Mutational analysis of a nanobody designed against a Poribacteria aspartic protease

The starting design is a 114-residue nanobody (VHH) that sits against several strands and adjoining loops of a clan AA aspartic protease from a Poribacteria bacterium. All structures and binding outcomes described here are computed, not measured.

Target, possibly one domain of the protein: MVRGVVIDHSPYVEVEVFGNRSQTVVTALLDTGFSADLCLPIEIGIALGLELWDVVETELADGTLNLEPSYSAHINWNGELRMVDVILTYSDEALVGTGLLEGKSVNIDFRTGEVMIE

Starting design: QVQLVETGGGLVQPGGSLRLSCTASGFIFSGGIMTWYRQAPGKQRELVAVIKLSSGATNYTDSVRGRFTISRDNTKNMVYLQMNSLKPEDTAVYYCNVDANDSWGQGTQVTVSS

Modelled complex:
Amino acid sequence: MVRGVVIDHSPYVEVEVFGNRSQTVVTALLDTGFSADLCLPIEIGIALGLELWDVVETELADGTLNLEPSYSAHINWNGELRMVDVILTYSDEALVGTGLLEGKSVNIDFRTGEVMIE
Amino acid sequence: QVQLVETGGGLVQPGGSLRLSCTASGFIFSGGIMTWYRQAPGKQRELVAVIKLSSGATNYTDSVRGRFTISRDNTKNMVYLQMNSLKPEDTAVYYCNVDANDSWGQGTQVTVSS
């Protein structure tokens, strides 16, 4: 079970991320509008030593198609070690996307501020 | 791993106040979330208050909103829970945690007794 909290009306969860150089736990926004696995601030990706895995075509919110580097990392997701695709961002906000929610149940209780995934 | 030490608990009368402290070590402080939970005998551990370390934004469970205040001293790596207007139902062991992980300290007992 992955645990999280609601702050500023938004759900956050923690993700343990393993790179080539180091590992860390990041707090990430649970973003159902993000269809991939994981988005990390560039500073975190550099500190972890992530390696370029692929170049992917993405569609931006304005419809523009763009080629972006895709990195890979292992994560500890609900006690399961998984290899996931990582997109780096200039934002300081990490994201967990619907790619990591497949087959999971998400409960967000705005009364208590608790978030639970499966 | 992250090590967490809770202090400041004790016995108080209804309507009283306590200030709990949490010292965290062994983790990178920026970008994280610090949380207070509590567990009464025979009950599930429940969220009490939360603070986002980068922005200082806070949230509270409804039963403590307006009575409890979470705060942080970034220079000392400490998080506080100011508890006012305490009620018998606030009696519990209080735990602080980082990023809602499975590493828990021993907690600090708060007992509100008439």

Numbering is sequential along each chain and follows no antibody scheme. Residues belong to the nanobody unless labeled as the target's.

I33 in CDR1 rests against target V5, I7, Y12 and T27, and V50 in CDR2 also covers target V5 and I7. Elsewhere in CDR2, K52 touches target I7, hydrogen-bonds to target Y12 and forms a salt bridge with target E93, while N59 hydrogen-bonds to the backbone of target V6. Framework residues L47, T61 and D62 meet the target from R111 to E114. D99 in CDR3 lies against target V25, close to the like charge of target E14. Each mutant is compared with the parent sequence, meaning the best design up to that point.

D99->E, in CDR3, is disfavored by the calculation. The mutant has no reliable predicted placement on the target. Glutamate lengthens the side chain but keeps its negative charge, so any repulsion from target E14 probably persists.

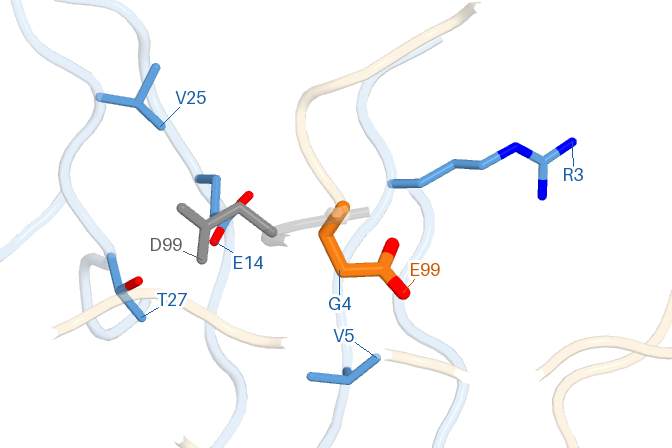
D99->E near target E14, V25 and T27, with the old side chain in gray, the new one in orange and target residues in blue. In every panel, a dashed line is a polar contact in that particular model; the discussion ignores those that don't recur across predictions.

A100->T, at the next CDR3 position, is also disfavored. Alanine only grazes target E14, and with the larger, branched threonine the model finds no convincing complex. So marginal a contact does not explain the result.

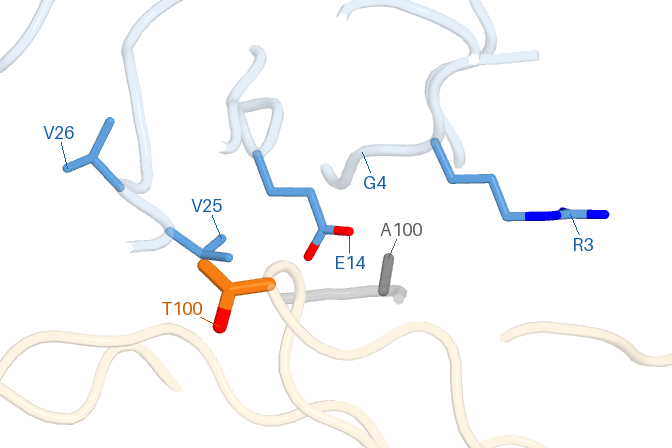
A100->T overlaid on the parent's pose, with target R3, E14 and V25.

The calculation disfavors I33->L + K52->L, which alters CDR1 and CDR2 together. The binding mode becomes uncertain. Leucine at 52 cannot make lysine's polar links to target Y12 and E93, and leucine at 33 reshapes the side chain lying over target V5 and I7. Either change could be responsible.

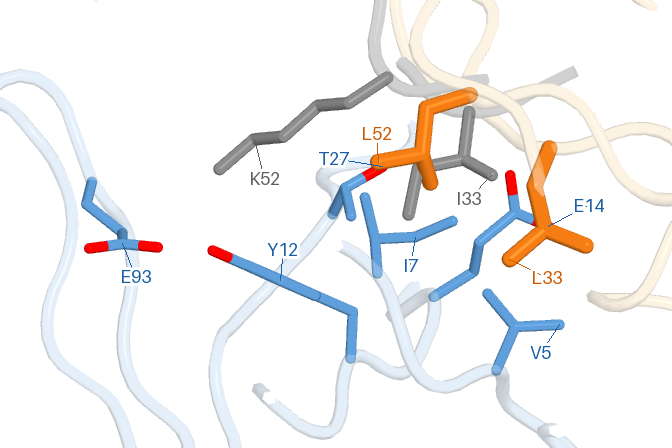
I33->L + K52->L among target V5, I7, Y12 and E93.

G31->L, in CDR1, is disfavored. Glycine makes only glancing contact with target T27, and the mutant cannot be placed with confidence. Glycine permits backbone shapes that other residues resist, which may matter in this parent sequence.

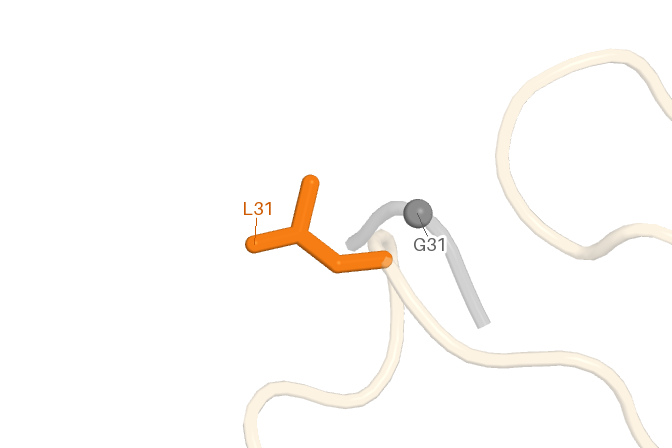
G31->L overlaid on the parent's pose, with no target residue close enough to draw.

A57->L, in CDR2, is disfavored by the calculation. Alanine just reaches target I7 and D8, whereas leucine yields no dependable arrangement of the two proteins. A large nonpolar group may fit poorly beside the charged aspartate.

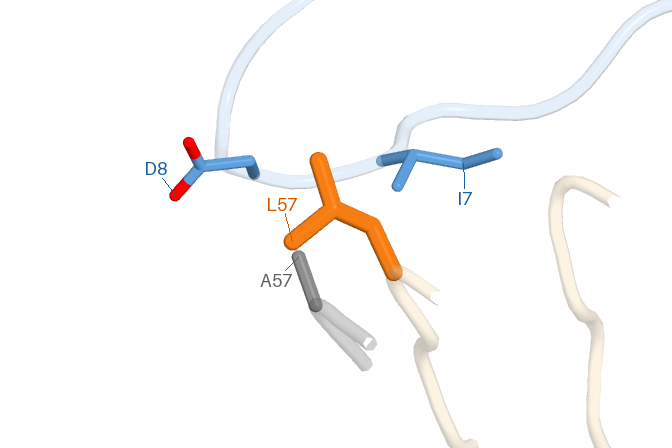
A57->L beside target I7 and D8.

I33->L on its own is disfavored. Isoleucine's contacts with target V5, I7, Y12 and T27 give way to an ill-defined complex, even with K52 intact. Since the two side chains have the same size and similar hydrophobicity, this patch appears sensitive to where the side chain branches.

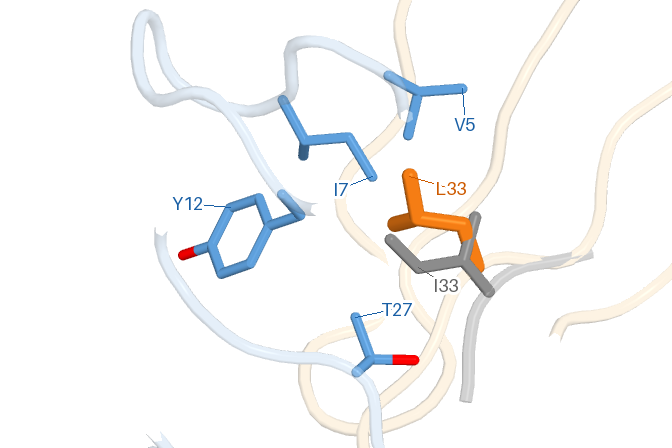
I33->L overlaid on the parent's pose, with target V5, I7, Y12 and T27.

The calculation disfavors I33->R + V50->Y + D99->G, which changes all three CDRs. No clear binding mode emerges. Arginine brings charge and tyrosine brings bulk to the nonpolar surface of target V5 and I7, while glycine removes both the charge near target E14 and the side chain beside target V25. Their separate effects are unresolved.

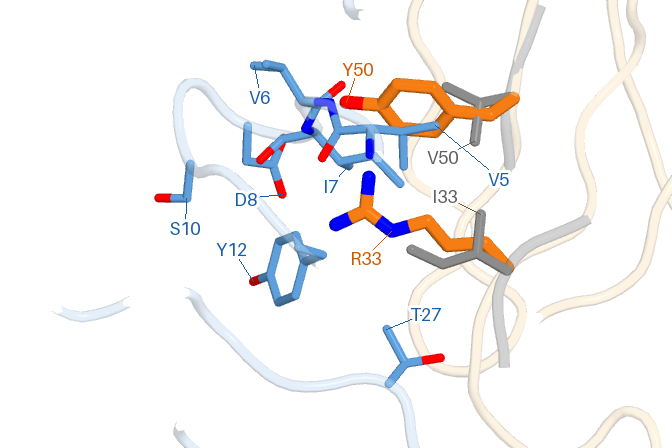
I33->R + V50->Y overlaid on the parent's pose, with target V5, I7, Y12 and T27.

N59->I, in CDR2, is disfavored. Asparagine hydrogen-bonds to the backbone of target V6, which an isoleucine side chain cannot do. Losing this anchor may be why the mutant's position is uncertain.

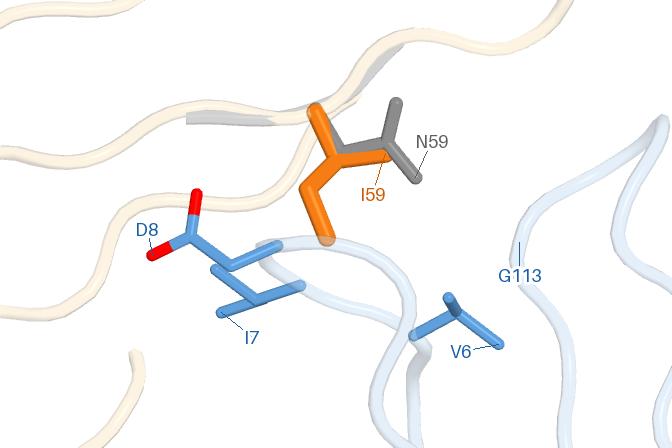
N59->I overlaid on the parent's pose, with target V6, I7 and D8.

G31->H + T35->Y + I51->R is disfavored by the calculation. In the parent, G31 and T35 of CDR1 lightly brush target T27 and V5, respectively, and I51 of CDR2 has no lasting target contact. All three replacements are larger, so crowding is one possible reason that no credible complex results.

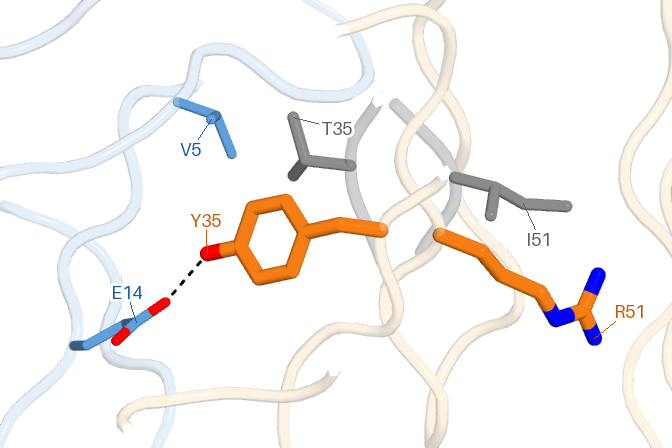
T35->Y + I51->R with target V5 and E14.

I28->T + D99->H + A100->T is favored by the calculation and becomes the parent sequence. Position 28 in CDR1 has no stable target contact before or after. H99 hydrogen-bonds to the backbone of target R3, lies against target E14 and bonds to that glutamate through its own backbone. T100 and I33 now rest on target E14 too, and the G31 backbone gains a hydrogen bond to target T27. Removing a negative charge beside the glutamate is a plausible explanation, particularly as A100->T alone is disfavored, but no mutant isolates D99->H.

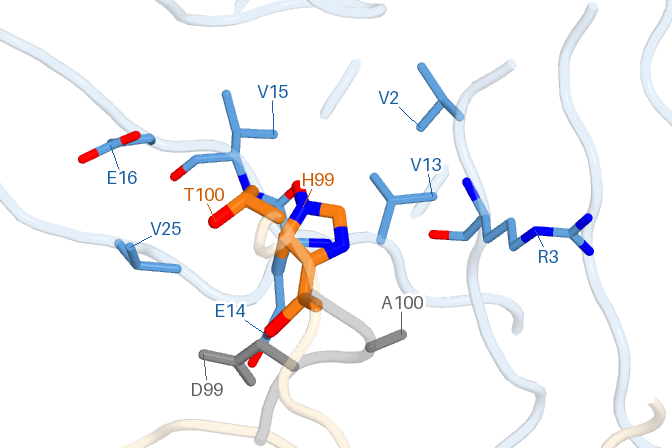
D99->H + A100->T near target R3, V13, E14 and V25.

G31->L, repeated on this new parent sequence, is strongly disfavored. Where glycine's backbone bonds to target T27, the leucine mutant has no trustworthy placement at all. The added side chain may be hard to accommodate in this version of the interface.

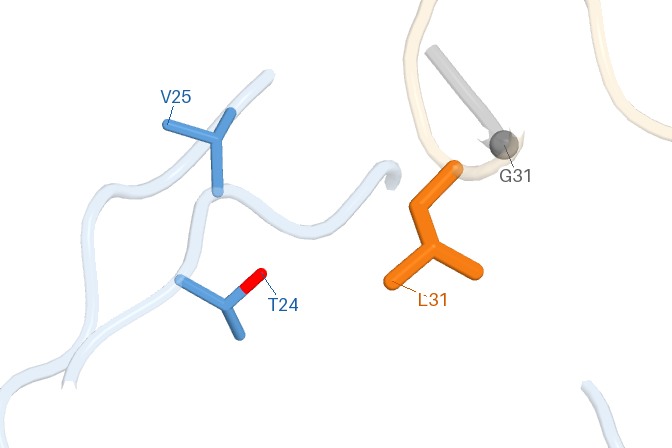
G31->L beside target T24 and V25.

The calculation favors G31->L + H99->L, and both mutations are carried forward. L31 keeps the backbone hydrogen bond to target T27. L99 replaces histidine's hydrogen bonds with one from its own backbone to target R3, and it nestles against target G4, V5, V13 and E14, although I33 loses its packing against target E14. This mutant differs from the preceding one only at 99, so H99->L accounts for the reversal. Its broader nonpolar contact may seat the nanobody in a way that accommodates L31, whose own benefit is unproven.

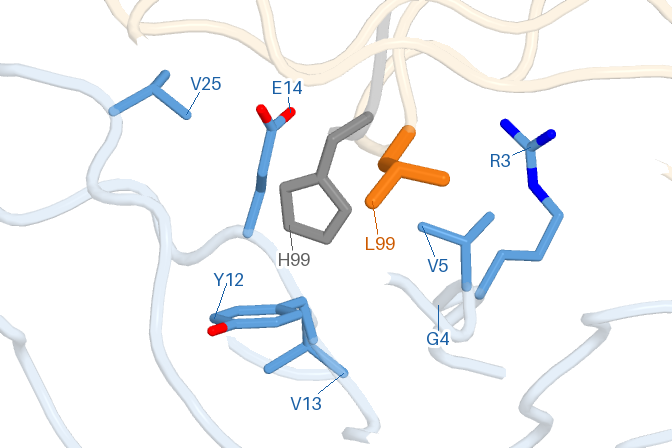
H99->L among target R3, G4, V5, V13 and E14.

L31->T + I33->N + V98->H is strongly disfavored. In the parent, L31 bonds to target T27, I33 covers target V5, I7 and T27 while its backbone bonds to target E14, and V98 in CDR3 skims target R3 and E14. The mutant has no well-defined binding mode. A polar asparagine on the hydrophobic patch is a likely liability, though the other mutations may contribute.

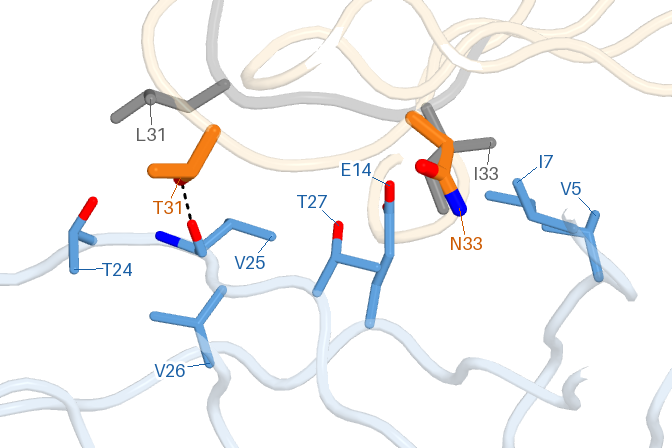
L31->T + I33->N with target V5, I7, E14 and T27.

D102->P, in CDR3, is favored and joins the parent sequence. Aspartate scarcely reaches target R3, proline makes no persistent contact, and L99 loses its contact with target V13. These changes do not explain the gain. Proline may help indirectly by restricting the shape of the loop.

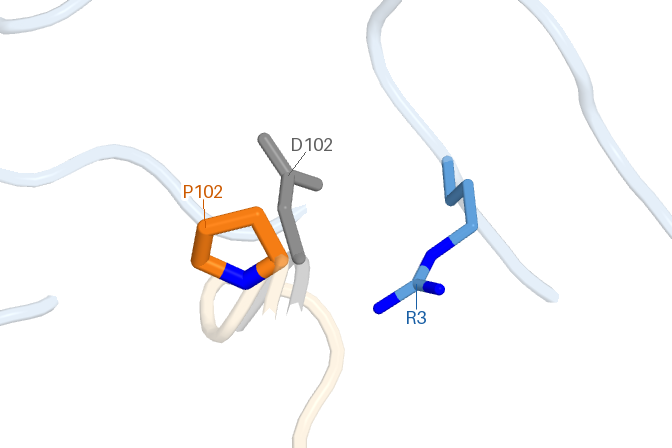
D102->P with target R3.

The calculation strongly disfavors I33->Y + K52->N. The parent's I33 fits against target V5, I7, E14 and T27, whereas K52 by now has only faint contact with target I7, Y12, T27 and E93. The mutant cannot be positioned reliably. An aromatic ring too large for the site at 33 is the more obvious suspect, but the two mutations are not separated.

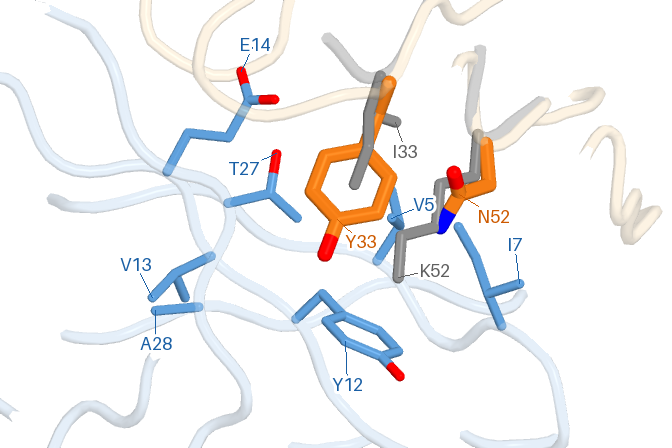
I33->Y + K52->N overlaid on the parent's pose, with target V5, I7, Y12, E14 and T27.

L31->S + N97->D, in CDR1 and CDR3, is disfavored. S31 loses the backbone hydrogen bond to target T27, and D97 lacks even asparagine's slight contact with target R3, despite the opposite charges. Y37 gains a hydrogen bond to target R3, but the backbones of V98 and L99 lose theirs, and L47 comes away from target V5. The pattern suggests a shifted interface that gives up more than it gains.

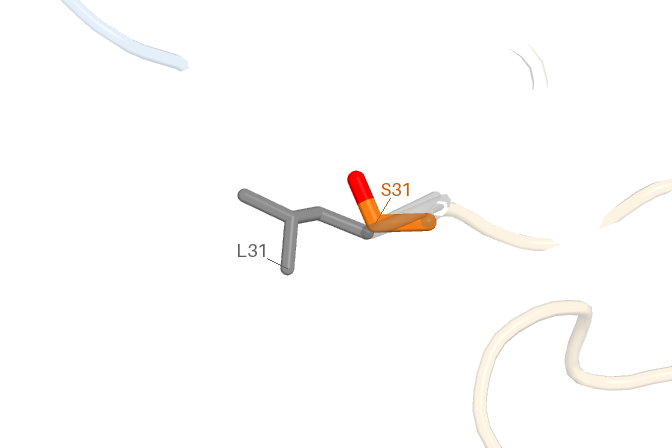
L31->S, with no target residue close enough to draw.

T35->L, in CDR1, is strongly disfavored by the calculation. Threonine sits at the limit of contact with target V5, and leucine leaves the complex poorly determined. Although leucine suits valine chemically, there may be too little room here, which would also fit the earlier mutant containing T35->Y.

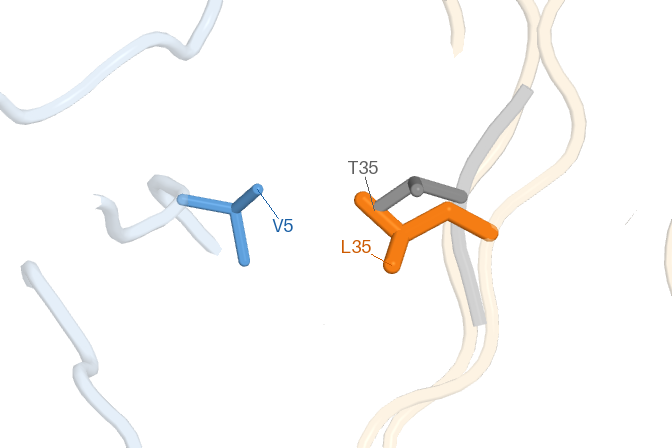
T35->L beside target V5.

L53->S, in CDR2, is favored and is retained. Neither side chain makes steady contact with the target, but neighboring K52 settles back against target I7. The benefit is presumably indirect, perhaps through a small adjustment of the loop.

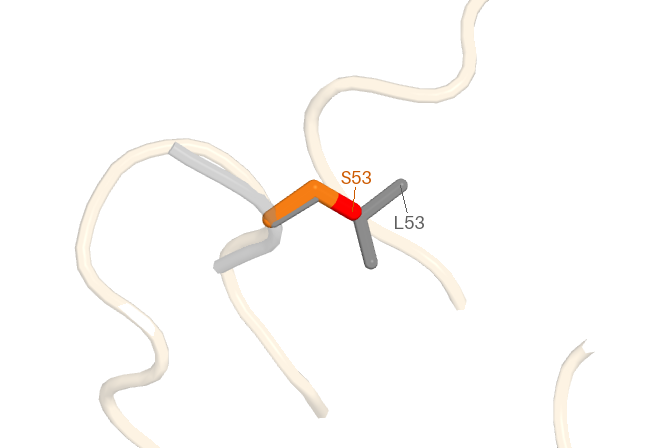
L53->S, with no target residue close enough to draw.

This last mutant is the best design overall, and the calculation strongly favors it over the starting design. It carries I28->T + G31->L + L53->S + D99->L + A100->T + D102->P, and its interface is predicted with confidence.

Final design: QVQLVETGGGLVQPGGSLRLSCTASGFTFSLGIMTWYRQAPGKQRELVAVIKSSSGATNYTDSVRGRFTISRDNTKNMVYLQMNSLKPEDTAVYYCNVLTNPSWGQGTQVTVSS

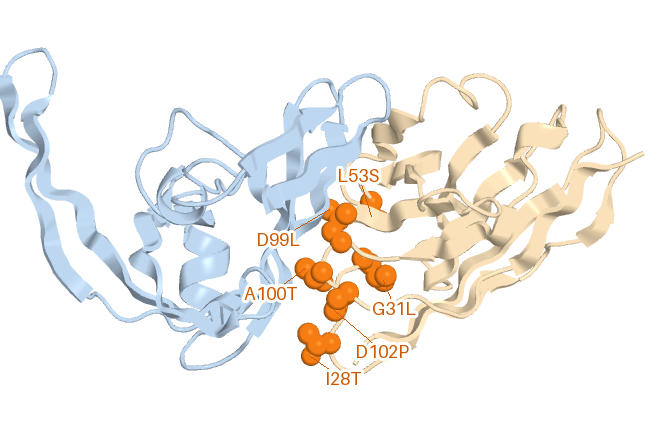
The whole final complex, with the target in pale blue, the nanobody in pale orange and side chains that differ from the start as orange spheres.

Against this target, the predictions favor aliphatic side chains over the patch around target V5 and I7. I33 and V50 cover both residues, L47 and L99 add to the contact with target V5, and K52 leans on target I7. Isoleucine is preferred at 33, where even leucine is disfavored. At 99, beside target E14, both favored replacements are largely or wholly uncharged, and leucine outperforms histidine when L31 is present.

Around this center, the favored design makes hydrogen bonds that often involve backbone atoms. Target R3 is held by the backbones of V98, L99 and N101, with W104 alongside. Target E14 bonds to S30 and the I33 backbone and touches T100. N59 supplies a polar side chain for the backbone of target V6, and framework L47, T61 and D62 cover target R111 to E114. Outside the direct contacts, proline at 102 and serine at 53 are each favored individually. The predictions argue against an acidic residue at 99, a reshaped or polar side chain at 33, a nonpolar replacement for N59, and added bulk at 35 or 57.